# Designing a nanobody against a bacterial DUF6398 protein

A lysine, with its long hydrocarbon stem and positively charged tip, projects from a helix of a bacterial DUF6398 domain-containing protein. It belongs to the site addressed here by a 112-residue nanobody. All structures and binding effects described below come from computation, not from measurement.

Target sequence, which may be one domain of the protein: MAKPADEKVPQQMQAKFEKITKLTDAFCSQYLNAEYAQMSRQLAAALCRKRPSPLVSGQAKSWACGIVHALGMVNKFRVR

Starting nanobody: EVQLVESGGGLVQAGGSLRLSCVASGITISDHYLAWYRQPPGNERDWVATITDYRTTYADSVKGRFTVSRDNAKNTLYLQMNSLEPEDTATYYCWDIDDGIWGQGTLVTVSS

Predicted structure:
């Protein structure tokens, strides 16, 4: 099956999406949970779908950190 | 510091071929995902091709005519452009996907 529709990205952004989500998946697996991993992928995909996408600039690791941080602020990190 | 320098642009007749180079410094290109984009005169930047460690992908408008490759020993990304058309006229940029860094561009003009 293809990935869920809310995690689909334009072809030109697929590689950047992969670099970011490898980092957020790894971080969420180690320090958070699968729900945060999924939310991180959804947010990264939404950013990829913007026209123009802000993800064309800036490091993949900086974006990964920013995405997880933004989700933590909204959800008031309850892990640990 | 990461730096990408494109070269190889110029004037070429329709039907001709041209190879663009993007020389990287400050990174090892085999560790990064890379792409080519182009900006036609008066238009926005359009995606051309992407290379990762396990696949290459191309925009429909260039598929079959353009080939992306790299030479890790020279830390250089290439774009081989065949069967050029006037619509391929643009400034061509390489993009370091991992760092979000762009080169300065090289101009390709395809005359009819």
């Amino acid at each position: 099956m293809a990935k869920p529709a809310d995690e689909k990205v334009p072809q030109q952004m697929q590689a950047k999406f992969e670099k970011i989500t490898k980092l957020t998946d790894a971080f969420c697996s180690q320090y958070l949970n699968a729900e945060y991993a999924q939310m991180s992928r959804q947010l990264a995909a939404a950013l990829c779908r913007k026209r123009p996408s802000p993800l064309v600039s800036g490091q993949a690791k900086s974006w990964a950190c920013g995405i997880v941080h933004a989700l933590g602020m909204v959800n008031k990190f309850r892990v640990r | 510091e990461v730096q990408l320098v494109e070269s190889g642009g110029g004037l070429v007749q329709a039907g001709g071929s041209l190879r663009l180079s993007c020389v990287a410094s400050g990174i090892t290109i085999s560790d990064h995902y890379l792409a080519w984009y182009r900006q036609p005169p008066g238009n926005e930047r359009d995606w051309v091709a992407t290379i990762t460690d396990y696949r290459t992908t191309y925009a429909d408008s260039v598929k079959g005519r353009f080939t992306v490759s790299r030479d890790n020993a020279k830390n250089t990304l290439y774009l081989q452009m065949n069967s050029l058309e006037p619509e391929d006229t643009a400034t061509y940029y390489c993009w370091d996907i991992d760092d979000g860094i762009w080169g300065q561009g090289t101009l390709v003009t395809v005359s009819s």

Residues are numbered sequentially along each chain, not by an antibody scheme. The lysine is target K19, in a helical stretch that also presents Q11, Q12, A15, K16 and E18. A second target segment supplies helical V56 and A60, with the loop S57, G58 and Q59 between them.

In the starting model, the binder's Y33 in CDR1 rests on target A15 and K19, while Y54 and R55 in CDR2 engage target E18. CDR3 contributes W95, I97 and D98. Framework W47 lies against target Q11 and Q12, and framework W102 hydrogen-bonds to the backbone of target V56. All mutations are in the binder, and each candidate is built from, and compared with, the best design so far.

## Y33M

With Y33M in CDR1, the binder is predicted to bind much more weakly. Methionine still lies against target A15 and K19, and binder Y37 gains a hydrogen bond to the backbone of target Q12. However, binder W95 loses its packing on target K16, and binder D98 its packing on target K19. The flexible replacement may unsettle the neighbouring CDR3. The starting design is retained.

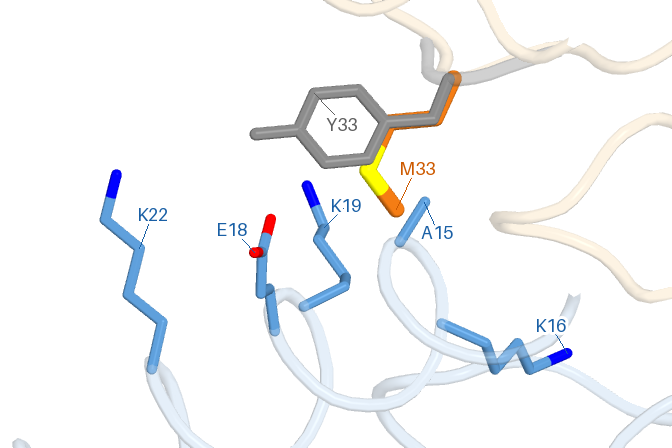
Y33M near target A15, K16, E18 and K19, with the old side chain gray, the new one orange and target residues blue. Here and below, any dashes link polar atoms that lie close in one sampled model; the text counts only contacts that most of the models share.

## D98S and D99E

The CDR3 pair D98S and D99E comes out far behind in the prediction and is dropped. No reliable binding arrangement emerges. Before the change, D98 packs against target K19, forms a salt bridge with it and makes a backbone-to-backbone hydrogen bond with target A60, whereas D99 only grazes target G58 and Q59. Serine cannot supply the charge for that bridge, a plausible cause, although the two mutations are not separated.

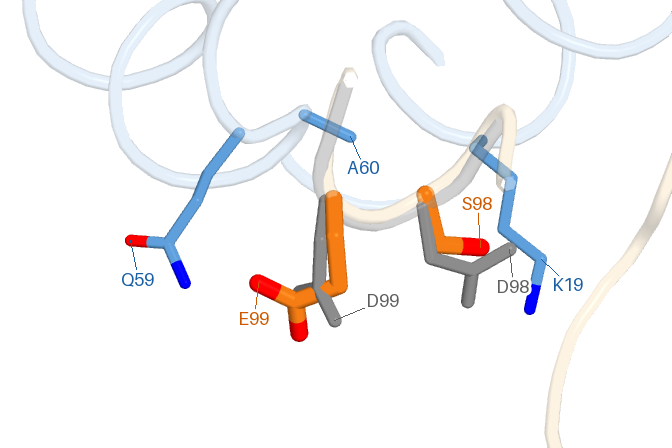
D98S and D99E laid onto the earlier design's pose, beside target K19, Q59 and A60.

## Y33A and Y58G

Y33A in CDR1 and Y58G in CDR2 together raise computed binding, and both are carried forward. Alanine scarcely reaches target A15 and K19, where tyrosine packed, and binder position 58 only brushes target Q11 before and after. Binder W95 also loses its packing on target K16, so the contacts do not explain the gain, and neither mutation can take the credit alone. Given the methionine result, the size of residue 33 is no simple guide.

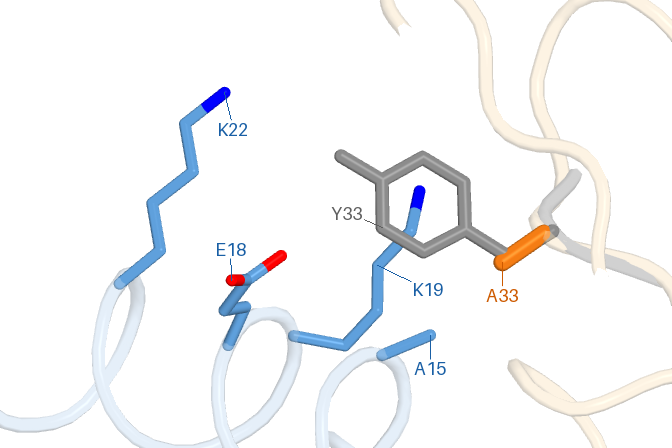
Y33A beside target A15, E18, K19 and K22.

## I97V

The CDR3 mutation I97V is predicted to bind more tightly and joins the best design so far. Valine preserves isoleucine's packing on target A15 and K16 and its backbone hydrogen bond to K16. Meanwhile, binder W95 regains its packing on that lysine. Removing a single carbon may let the loop settle more comfortably against the helix while keeping a nonpolar surface there.

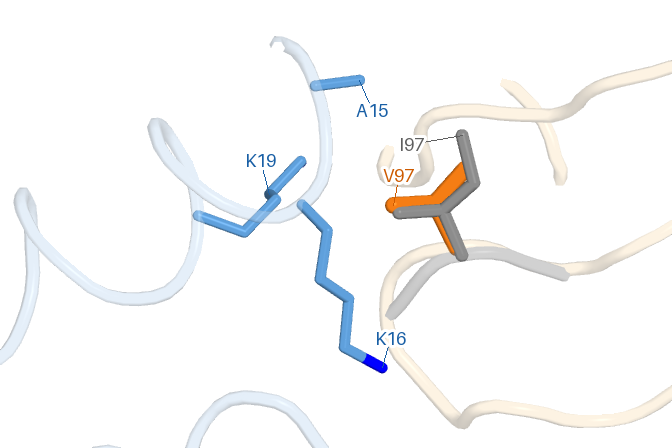
I97V beside target A15, K16 and K19.

## G100Y

Computed binding falls sharply with G100Y in CDR3, so glycine stays. The glycine lies in faint contact with target K16, V56, S57 and G58, and the tyrosine variant cannot be placed on the target with confidence. There may be no room for a ring here, or the loop may need a backbone shape that glycine adopts more easily.

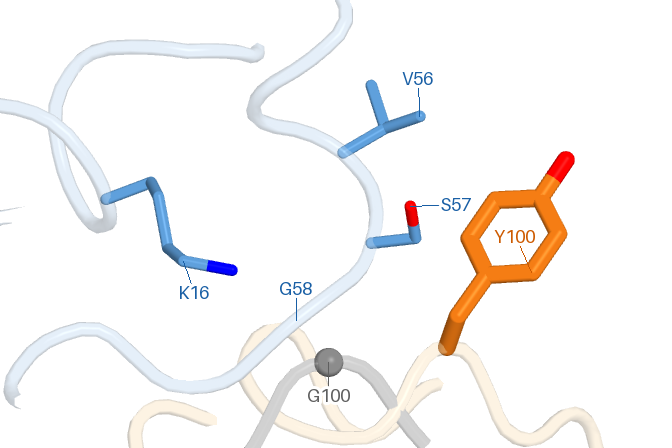
G100Y near target K16, V56, S57 and G58.

## H32F

H32F, in CDR1, comes out behind in the prediction and is set aside. Both histidine and phenylalanine make only glancing contact with target K19. The more hydrophobic ring gains no packing, but the contacts do not show why it does worse.

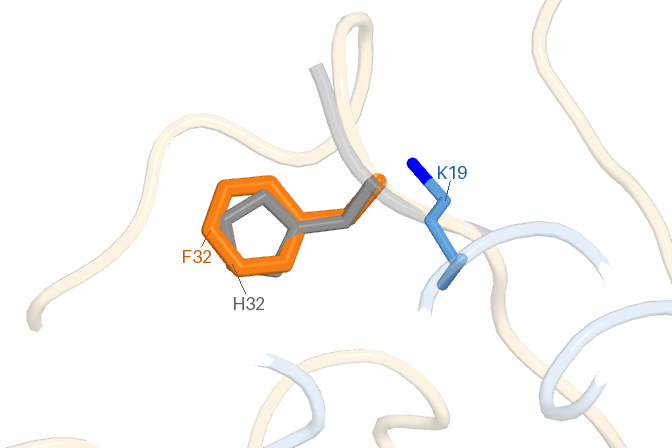
H32F near target K19.

## V97A

Shortening the CDR3 valine with V97A leaves computed binding essentially unchanged. Alanine gives up the packing on target A15 but keeps both the packing and the backbone hydrogen bond with target K16. This suggests that the K16 contacts matter more and that a small side chain is enough. With no gain, valine remains.

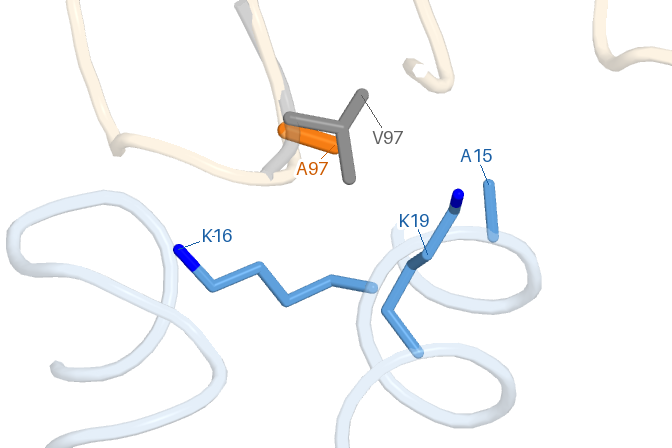
V97A beside target A15, K16 and K19.

## W95Y

W95Y, at the base of CDR3, comes out ahead in the prediction and is adopted. Tryptophan packs on target K16 and V56 and hydrogen-bonds to the V56 backbone. Tyrosine keeps both interactions with V56 and exchanges the K16 packing for a hydrogen bond, while binder W102 now packs on target V56.

A tyrosine hydroxyl can both donate and accept hydrogen bonds, which suits a spot between a lysine and exposed backbone. The smaller ring may also make room for W102.

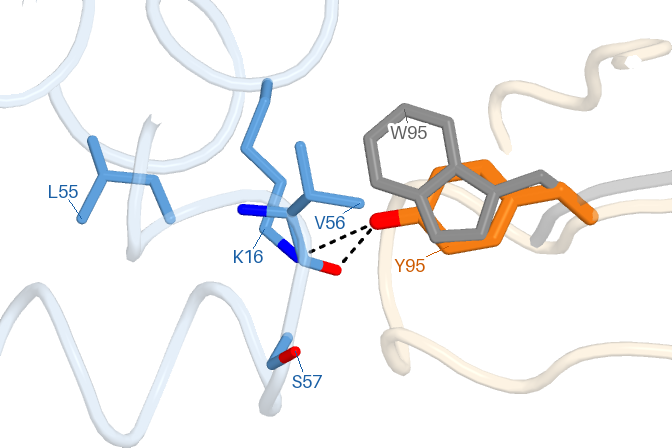
W95Y among target K16, L55, V56 and S57.

## H32Y and D98W

Combining H32Y in CDR1 with D98W in CDR3 gives a candidate predicted to bind far more weakly, and it is discarded. Its position on the target is uncertain. H32 had only skimmed target K19, but D98 had formed the salt bridge with it, and tryptophan is both bulky and uncharged. Losing that pairing is a likely contributor. Since H32F also lowered computed binding, either mutation could share the blame.

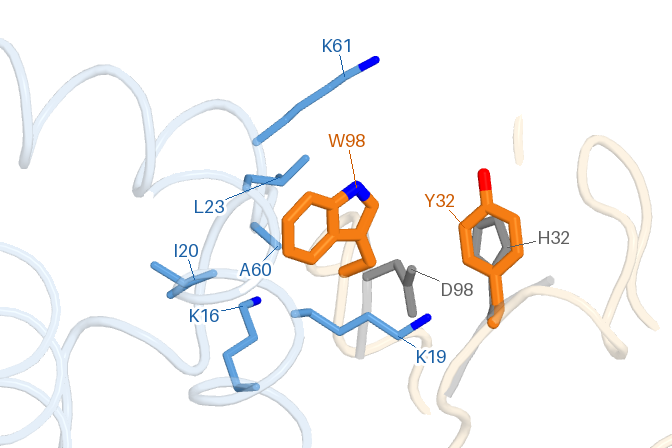
D98W and H32Y laid onto the earlier design's pose, near target K16, K19, A60 and K61.

## R55H and D99K

Computed binding goes down with R55H in CDR2 and D99K in CDR3, and neither is kept. Arginine's salt bridge to target E18 disappears, histidine finds no lasting partner, and binder Y54 loses its own hydrogen bond to E18. Lysine at 99 packs on target Q59, which aspartate barely reached. Histidine is shorter than arginine and mostly neutral, so the loss at E18 probably outweighs this new contact, though the mutations are only tested together.

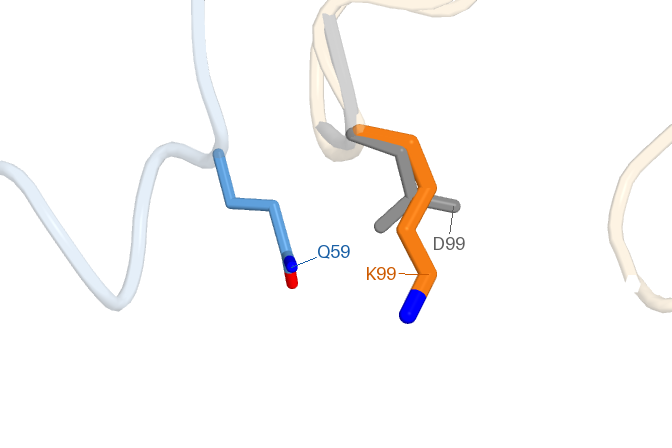
D99K beside target Q59.

## G100Y with Y95 present

G100Y, now made in the design carrying Y95, comes out far behind in the prediction. Glycine sits lightly against target K16, V56 and G58, and with tyrosine the model again yields no dependable complex. A smaller ring at binder position 95 evidently does not help CDR3 accommodate one at 100. Glycine is retained.

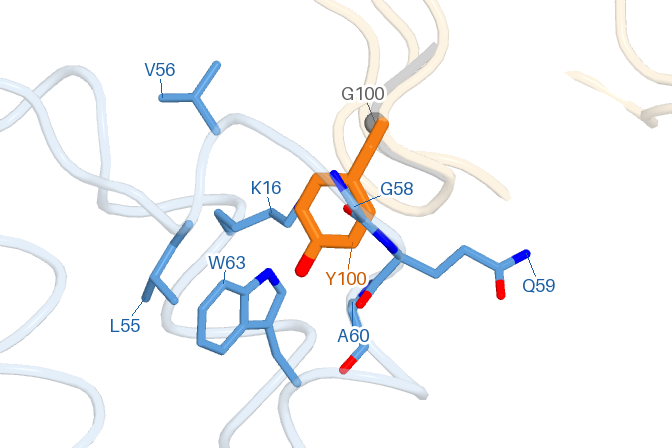
G100Y laid onto the earlier design's pose, near target K16, V56, G58, Q59 and W63.

## T57D

The CDR2 mutation T57D is predicted to bind about as well as the best design so far and is not adopted. Threonine and aspartate each just brush target Q11, so the added charge appears to find no useful partner.

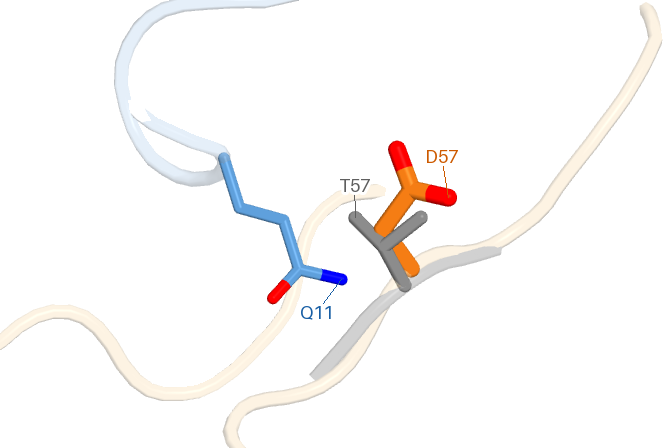
T57D near target Q11.

## G58S

G58S, in the binder's CDR2, makes little difference to computed binding. Glycine's marginal contact with target Q11 gives way to no consistent contact at all, suggesting that the position lies at the edge of the interface. Glycine stays.

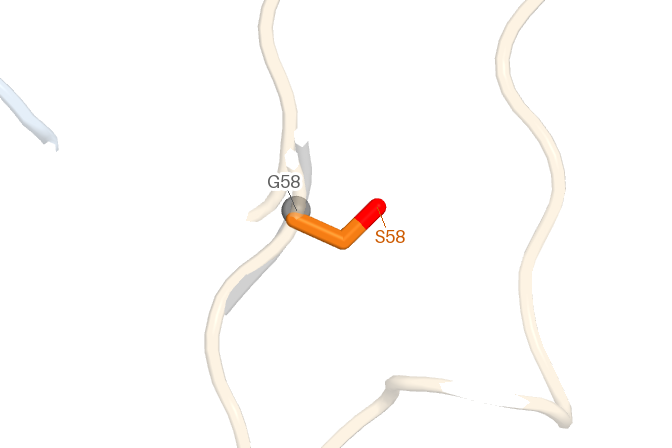
G58S, with no target residue close enough to be drawn.

## G58T

With G58T at the same binder position, the prediction is about level, and the mutation is left out. Threonine, like glycine, hardly reaches target Q11. Even a branched side chain seems to be tolerated here without contributing.

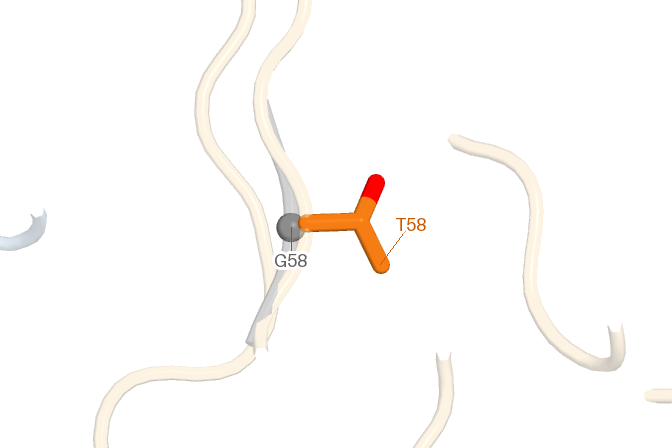
G58T, with no target residue near enough to appear.

## D99Y

Computed binding holds steady with D99Y in CDR3, so aspartate remains. Either residue only grazes target G58 and Q59. Neither the charge nor the size of this side chain seems decisive, which supports the inference that the earlier losses involving position 99 arose mainly from the accompanying mutations.

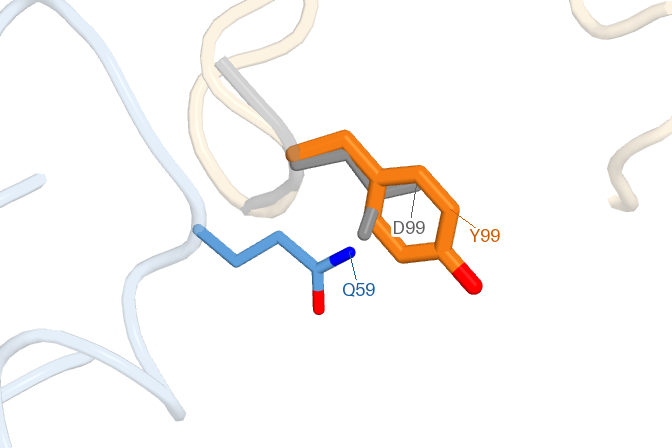
D99Y beside target Q59.

## V97R

V97R, in CDR3, is predicted to bind much more weakly and is not kept. Valine fits against target A15 and K16, whereas the arginine variant has no well-defined placement. A long, positive side chain probably crowds the helix and is repelled by target K16 and K19. This fits the preference for valine over isoleucine and the tolerance of alanine.

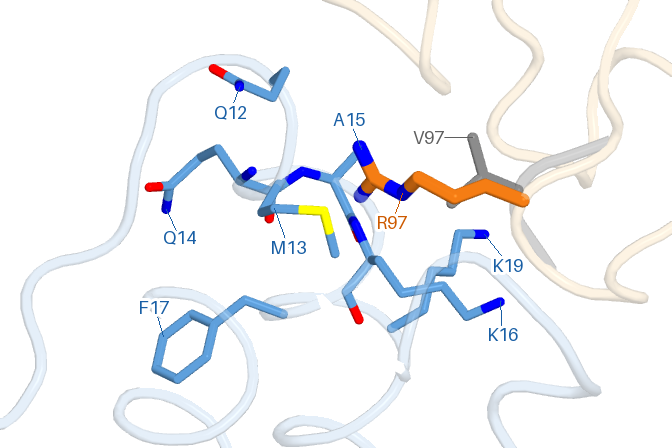
V97R laid onto the earlier design's pose, near target Q12, A15, K16 and K19.

## The final design

The best design overall carries Y33A, Y58G, W95Y and I97V. It is predicted to bind much more tightly than the starting nanobody, and its interface is modelled with confidence.

Final sequence: EVQLVESGGGLVQAGGSLRLSCVASGITISDHALAWYRQPPGNERDWVATITDYRTTGADSVKGRFTVSRDNAKNTLYLQMNSLEPEDTATYYCYDVDDGIWGQGTLVTVSS

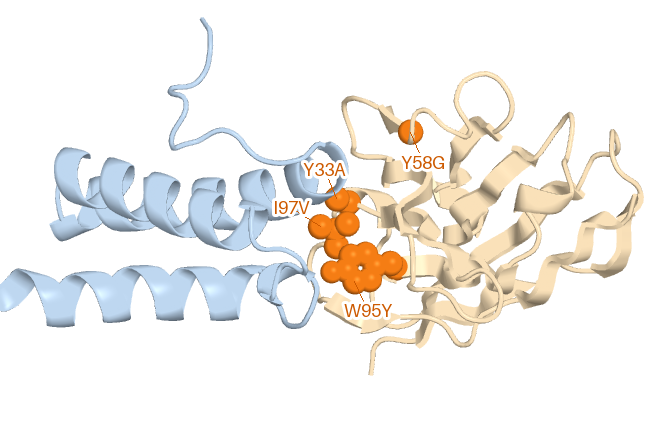
The final complex, with the target pale blue, the binder pale orange and side chains that differ from the start as orange spheres.

## What this target wants from a binder

The predictions favor complementary charges along the target helix. Binder D98 pairs with target K19 and anchors its backbone to target A60, while binder R55, supported by Y54, pairs with target E18. Every candidate that replaces D98 or R55 falls behind, although each also carries another mutation.

Around target A15, K16 and V56, the predictions favor a compact fit: a small nonpolar residue at binder position 97, a hydrogen-bonding tyrosine at 95 and glycine at 100. Binder W102 on target V56, W47 on target Q11 and Q12, and the D31 backbone at target K19 complete the modelled interface, though none of these is varied. Alanine at binder position 33 and glycine at 58 are favored as a pair, and positions 57, 58 and 99 tolerate some substitution.

The changes to avoid, by the same predictions, are arginine at 97, tyrosine at 100, methionine at 33, phenylalanine at 32 and the loss of either salt bridge.